# Fitting a nanobody to an MmcQ/YjbR family protein

How do you cover an exposed hydrophobic patch while satisfying the charges around it? That was the problem at this mostly helical site on an MmcQ/YjbR family DNA-binding protein from Alphaproteobacteria. All structures and binding outcomes here came from computed interfaces, with no experiments behind them.

Target: MTRDEFRTLALSFAGTTQAPHFDRTAFKAKRIFATLAADGRSANLLLTPEEQEFFSAVNPAGFRRLANKWGDQGWTCATLADVDAGLMRDVLAKAWHLASPSKPVRPRRK

Starting nanobody: QVQLVESGGGLVQAGGSLRLSCAASGSLSGAIFAGWYRQAPGKQRELVAAILSAGRLFYADSVKGRFTLSRDNAKNTVYLQMNSLKPEDTAVYYCNVHGDRPYWGQGTQVTVSS

Here is the predicted structure of the unmutated complex.
């Protein structure tokens, strides 16, 4: 999918706003659940380690864990060109749910 | 709160068939994905088959053409039809459903004798 398709899809989830986040664009509900790279080729997604395992198994070309402590805790990098809109919607729904207001998800440190 | 009840495991000879069922006590209508993992002794668990909300199906390469995943939304049940079973399919099979949070079944043993 394209960067514009990703942006539109991320913003379709209730209560989601976008804002600059360092050199990326962040998508936030109660907390940030996705960021879009400045070049528009990749996005980072808030997932649990179990969800990271699942989506990486389903599409190993499209998803990889971040090579840092954030990735160890479930943050996952998606290559937008290798992920179709249907799959990305399922991933973003999980990320948005983790960031939703029924109970605060504690922020991860860098 | 959703409970998952697995059934259909057991002992079968190589080349045989089993059908696993995973019945949910509550609605799965909001589920993002549902499927089956397996774990053999001393090995990491692996995703075997899954169905996502848009009906997309995934199968591990080791089971393609032999296993068929299906979902009955009216019964809140996911099925795994396992044909042409091999001794290497021996494992504990776990149903996993992700809706508002992850739900896991208790696991059902599948043993394929040579």
């Amino acid at each position: 999918m394209t960067r514009d398709e990703f942006r539109t899809l991320a913003l379709s989830f209730a209560g989601t706003t976008q804002a600059p986040h360092f050199d990326r664009t962040a998508f936030k509900a109660k907390r940030i659940f996705a960021t879009l790279a400045a070049d528009g080729r990749s996005a980072n997604l808030l997932l649990t380690p179990e969800e990271q395992e699942f989506f990486s198994a389903v599409n190993p070309a499209g998803f990889r864990r971040l090579a840092n402590k954030w990735g160890d805790q479930g943050w996952t990098c998606a290559t937008l060109a290798d992920v179709d809109a249907g799959l990305m919607r399922d991933v973003l729904a999980k990320a948005w749910h983790l960031a939703s207001p029924s109970k605060p998800v504690r922020p991860r440190r860098k | 709160q959703v409970q998952l009840v697995e059934s259909g495991g057991g002992l079968v000879q190589a080349g045989g068939s089993l059908r696993l069922s995973c019945a949910a006590s509550g609605s799965l209508s909001g589920a993002i994905f549902a499927g089956w993992y397996r774990q053999a002794p001393g090995k990491q668990r692996e995703l075997v088959a899954a169905i996502l909300s848009a009906g997309r199906l995934f199968y591990a390469d080791s089971v393609k053409g032999r296993f068929t995943l299906s979902r009955d939304n009216a019964k809140n049940t996911v099925y795994l039809q396992m044909n042409s079973l091999k001794p290497e399919d021996t494992a504990v099979y776990y149903c996993n459903v992700h809706g508002d949070r992850p739900y896991w079944g208790q696991g059902t043993q599948v043993t394929v004798s040579s």

The target's F54, F55, A57 and V58 formed the patch, bordered by E50, E51, E53, D84, D90, K94 and H97. Edits always refer to the nanobody, and each mutant was compared with its parent, the best design at that point.

## 1. R56Y/F58I/R101E

R56 formed a salt bridge with target D84, F58 rested on target A57 and V58, and R101 had no steady partner. With R56Y/F58I/R101E in place, predicted binding fell sharply. No reliable pose emerged, possibly because the salt bridge and the aromatic packing were removed together.

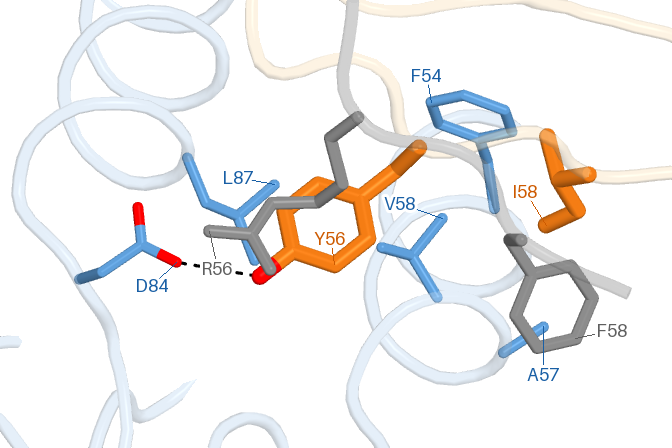
R56Y and F58I near target A57, V58 and D84, with old side chains gray, new ones orange and target residues blue. Only one of the repeated predictions is pictured each time, with dashes for its possible hydrogen bonds; only those that persist from model to model count as bonds in the text.

## 2. A50Y/R101L

A50 sat against target F54, while R101 lay outside the interface. The A50Y/R101L variant was predicted to bind worse. Y50 still met F54, L101 found no partner, and nanobody F33 gained contact with target D90 and K94. These contacts did not explain the drop, though tyrosine may have crowded F54.

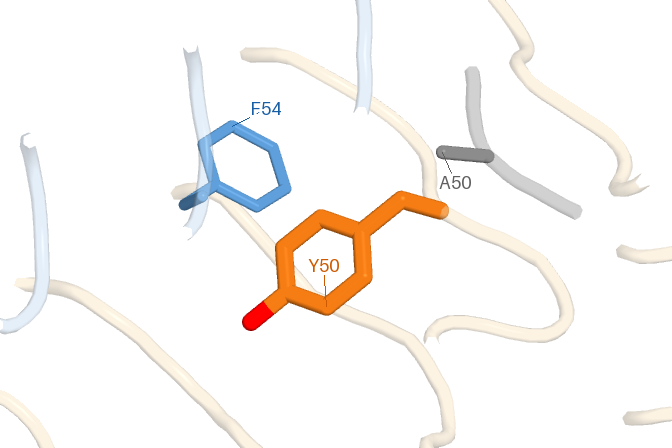
A50Y beside target F54.

## 3. D100E/P102A

In CDR3, D100 grazed target H97 and P102 grazed target E50. Once D100E/P102A was in the sequence, modelled affinity was higher, and this became the parent. E100 still only brushed H97, but A102 settled against E50. Nanobody F33 gained target D90 and K94, and framework Y37 reached target E53, while nanobody L52 left D90. Removing the rigid proline may have let the loop seat better, though neither edit was tested alone.

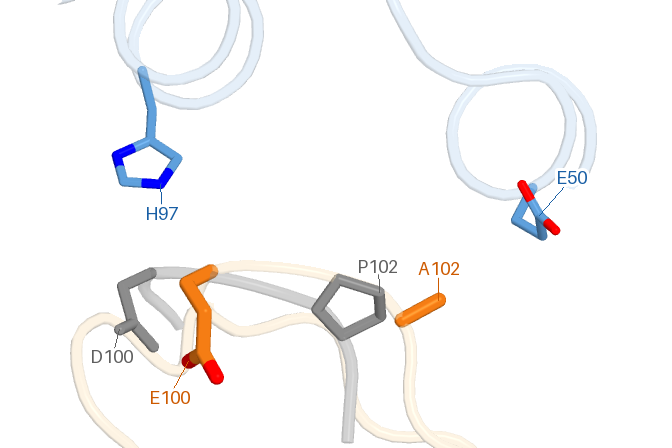
D100E and P102A with target E50 and H97.

## 4. G99Y/E100N

The G99 backbone hydrogen-bonded to target K94, and E100 brushed target H97. Basically, G99Y/E100N pushed predicted binding downward. The pose shifted: N100 took over the K94 bond and lay against H97, while Y99 hardly reached K94. Nanobody F33 lost target D90 and K94, and nanobody H98 lost target E50, so the rearrangement probably cost more than it returned.

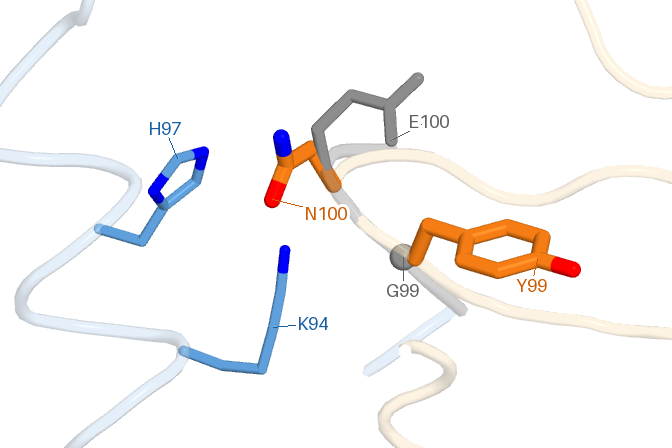
G99Y and E100N with target K94 and H97.

## 5. F33Y/A50I

F33 in CDR1 contacted target F54, F55, D90 and K94, and A50 also met F54. Following F33Y/A50I, computed affinity decreased steeply from the parent's. The model found no dependable pose. An added hydroxyl and a bulkier, branched side chain may have overfilled the space around F54.

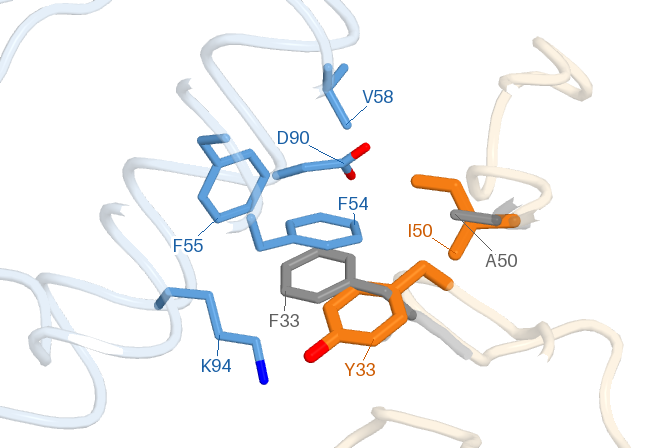
F33Y and A50I near target F54, F55, D90 and K94.

## 6. L52D/S53Y/A102Y

L52 lay against target F54, S53 hydrogen-bonded to target D90, and A102 touched target E50. With L52D/S53Y/A102Y in place, expected binding fell a long way. The nanobody could not be placed with confidence. Aspartate plausibly suited neither the F54 ring nor the acidic D90, although either tyrosine could also have interfered.

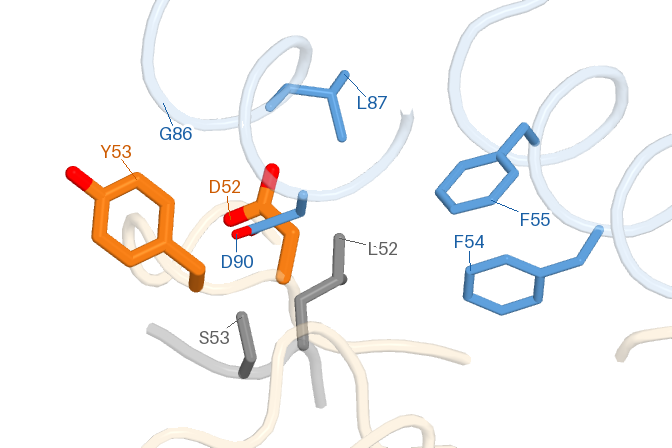
L52D and S53Y near target F54, L87 and D90.

## 7. S29T/F33S/E100K

S29 had no lasting contact, F33 spanned target F54, F55, D90 and K94, and E100 skimmed target H97. The S29T/F33S/E100K variant bound far worse in the prediction. S33 kept only F54, K100 grazed K94 and H97, and T29 stayed free. Nanobody W104 replaced A102 against target E50, and framework Y37 lost target E53. Serine was probably too small to fill the phenylalanine's space.

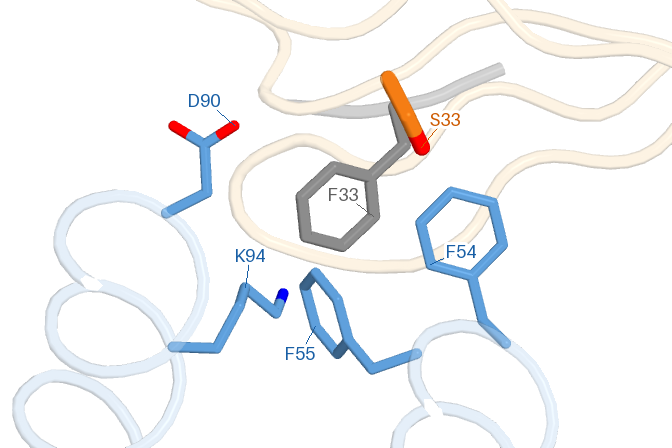
F33S with target F54, F55, D90 and K94.

## 8. G30T/R56F/E100L

G30 had no steady partner, R56 paired with target D84, and E100 brushed target H97. Basically, G30T/R56F/E100L drove modelled binding far down. F56 met target V58, L100 leaned on H97, and T30 stayed unengaged. Nanobody F33 lost target D90 and K94, and framework Y37 lost target E53. The added nonpolar contacts apparently could not make up for these losses and the missing salt bridge.

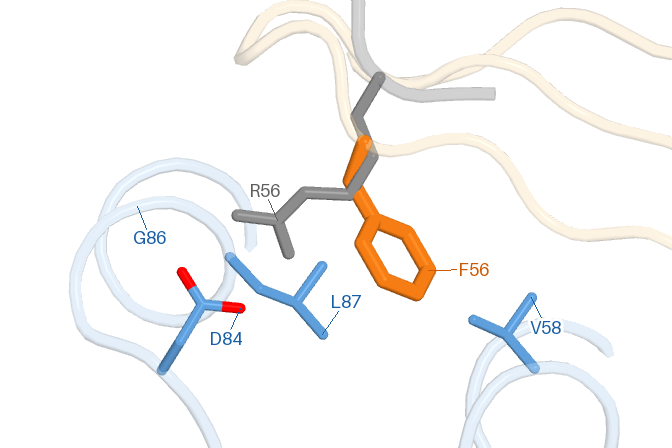
R56F near target V58 and D84.

## 9. F33M/F58K

F33 touched target F54, F55, D90 and K94, while F58 covered target A57 and V58. Once F33M/F58K was in the sequence, predicted affinity was about unchanged, and the parent stayed. M33 kept the same partners, suggesting that a nonpolar chain could stand in for the ring. K58 held only V58, which nanobody L52 now reached too.

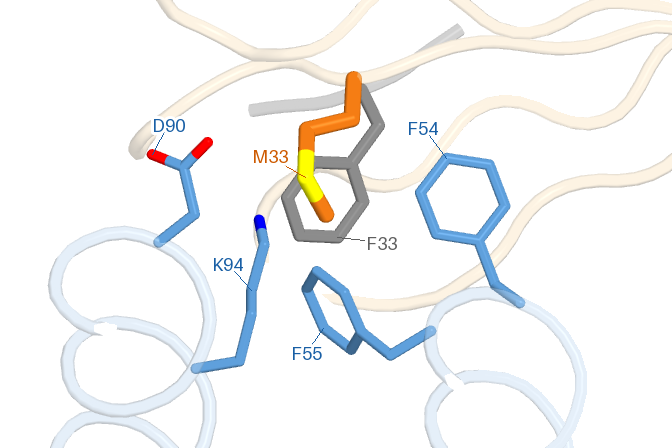
F33M with target F54, F55, D90 and K94.

## 10. A31T/H98F

A31 made no steady contact, while H98 lay against target E50 and F54 and hydrogen-bonded through its backbone to target K94. Following A31T/H98F, computed affinity increased over the parent's, and both edits were carried forward. F98 contacted target E50, E51 and F54 without the K94 bond, but the T31 backbone gained one. Nanobody A102 lost E50. The less polar ring may have covered F54 better while CDR1 secured the lysine.

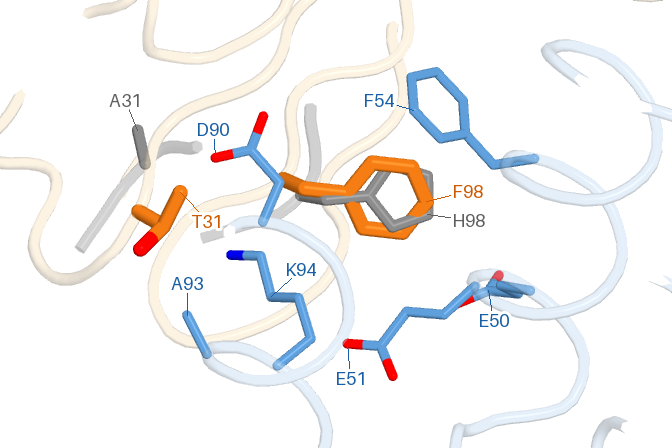
A31T and H98F with target E50, E51, F54 and K94.

## 11. F58I/F98L/G99Y

F58 covered target A57 and V58, F98 met target E50, E51 and F54, and the G99 backbone bonded to target K94. With F58I/F98L/G99Y in place, predicted binding fell. I58 lost A57 and L98 lost E50, although the L98 and Y99 backbones both bonded to K94. Nanobody A102 regained E50, while nanobody W104 lost its hydrogen bond there. The smaller side chains at 58 and 98 probably covered the site less fully.

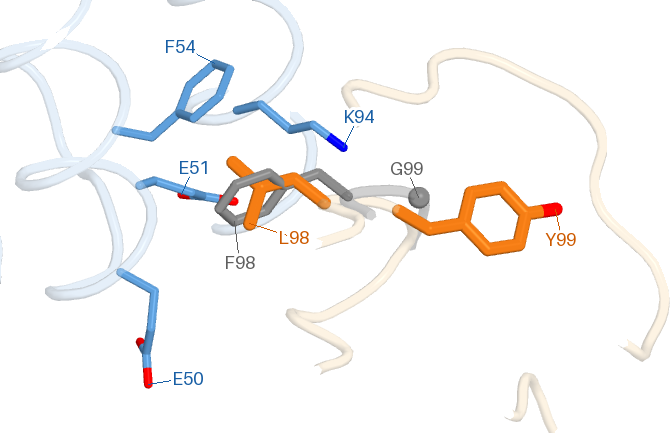
F98L and G99Y with target E50, E51, F54 and K94.

## 12. F33G/S53D

F33 bridged target F54, F55, D90 and K94, and S53 hydrogen-bonded to D90. The F33G/S53D variant was expected to bind much worse. Neither new residue held a contact, and the pose moved. Nanobody I32 met F55 and K94, F58 slid from target A57 to F54, and the nanobody's T31 and F98 lost target K94 and E50, respectively. A cavity at 33 and repulsion from D90 were both plausible causes.

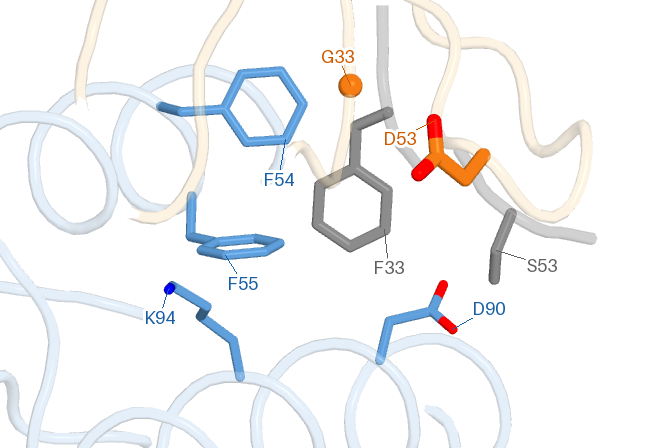
F33G and S53D near target F54, F55, D90 and K94.

## 13. S53R/E100Q

S53 bonded to target D90, and in this parent the E100 backbone bonded to target H97. Once S53R/E100Q was in the sequence, modelled affinity was lower. Both hydrogen bonds gave way to glancing contacts. Arginine formed no salt bridge with D90, suggesting that serine's short reach mattered more than an opposite charge.

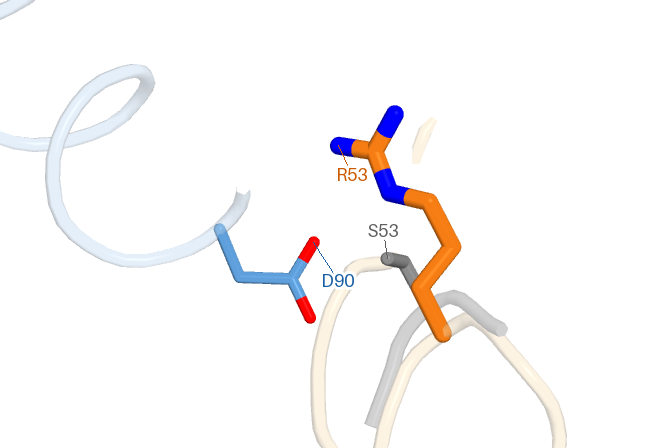
S53R beside target D90.

## 14. F33L/A54E/F58W

F33 touched target F54, F55, D90 and K94, nanobody A54 had no regular partner, and F58 rested on target A57 and V58. Basically, F33L/A54E/F58W pushed predicted binding upward, giving a new parent. L33 and W58 kept the old contacts, and E54 stayed free. W58 added a hydrogen bond to the V58 backbone, and the nanobody's S53 backbone added one to D90. Tryptophan's ring NH, which phenylalanine lacks, may have helped, but its contribution was not isolated.

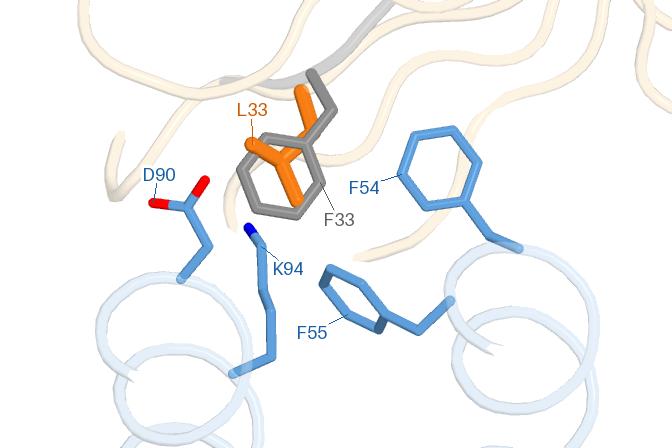
F33L with target F54, F55, D90 and K94.

## 15. L52V/N96H

L52 pressed against target F54, which N96 only skimmed. Following L52V/N96H, computed affinity decreased greatly relative to the parent. V52 still met F54 and H96 still skimmed it, so the contacts left the loss unexplained.

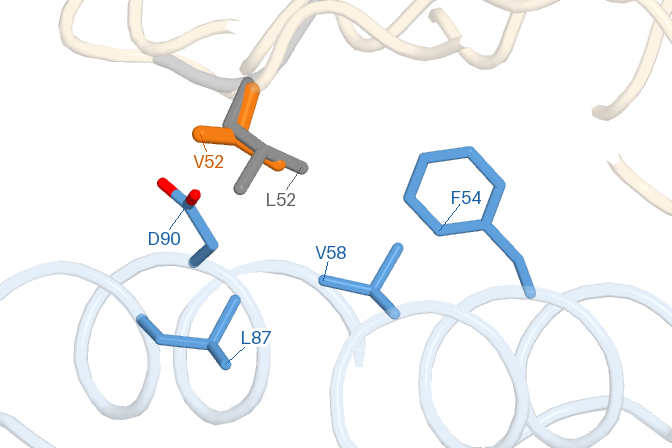
L52V near target F54, V58, L87 and D90.

## 16. A50E/L52I

A50 and L52 both sat against target F54. With A50E/L52I in place, predicted binding plunged. No trustworthy pose remained. Burying a carboxylate against the ring was probably costly, and isoleucine, which branches near the backbone as valine does, may also have fitted poorly.

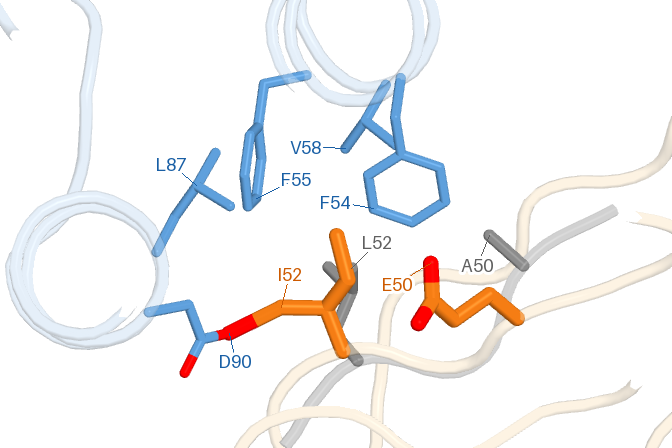
A50E and L52I near target F54, F55 and V58.

## 17. T31P/L52M

The T31 backbone bonded to target K94, and L52 touched target F54. The T31P/L52M variant was predicted to bind about equally, so the parent was kept. P31 preserved the bond, consistent with the backbone carbonyl doing the work. Flexible M52 retained F54 and also reached target V58.

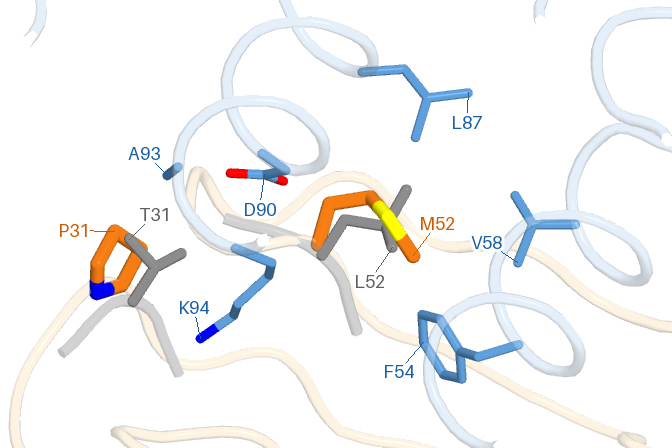
T31P and L52M with target F54, V58 and K94.

## What this target wants

The best design came from mutant 14 and carried A31T/F33L/A54E/F58W/H98F/D100E/P102A. It had a confidently modelled interface and was predicted to bind far better than the start.

Final nanobody: QVQLVESGGGLVQAGGSLRLSCAASGSLSGTILAGWYRQAPGKQRELVAAILSEGRLWYADSVKGRFTLSRDNAKNTVYLQMNSLKPEDTAVYYCNVFGERAYWGQGTQVTVSS

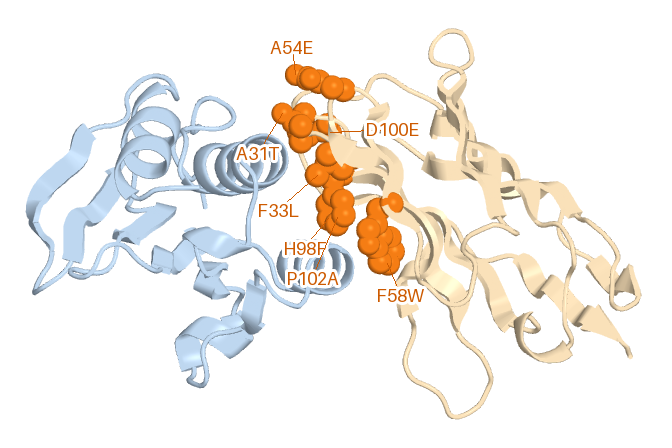
The final complex, with the target pale blue, the nanobody pale orange and side chains that differ from the start as orange spheres.

The predictions favored a close nonpolar fit around target F54, supplied by nanobody L33, L47, A50, L52 and F98, with W58 covering target A57 and V58. Phenylalanine or methionine also fitted at 33, and methionine at 52. At the rim, they favored keeping the R45 and R56 salt bridges to target E53 and D84, Y37 against E53, and a small hydrogen-bonding serine at 53 for target D90. Backbone bonds ran from nanobody positions 31 and 99 to target K94, and from 100 to target H97.

Because edits always came in groups, blame for any single one remained an inference. Still, the predictions argued against a tiny residue at 33, bulk or charge at 50, an acidic or β-branched side chain at 52, tyrosine at 99, and giving up S53 or R56.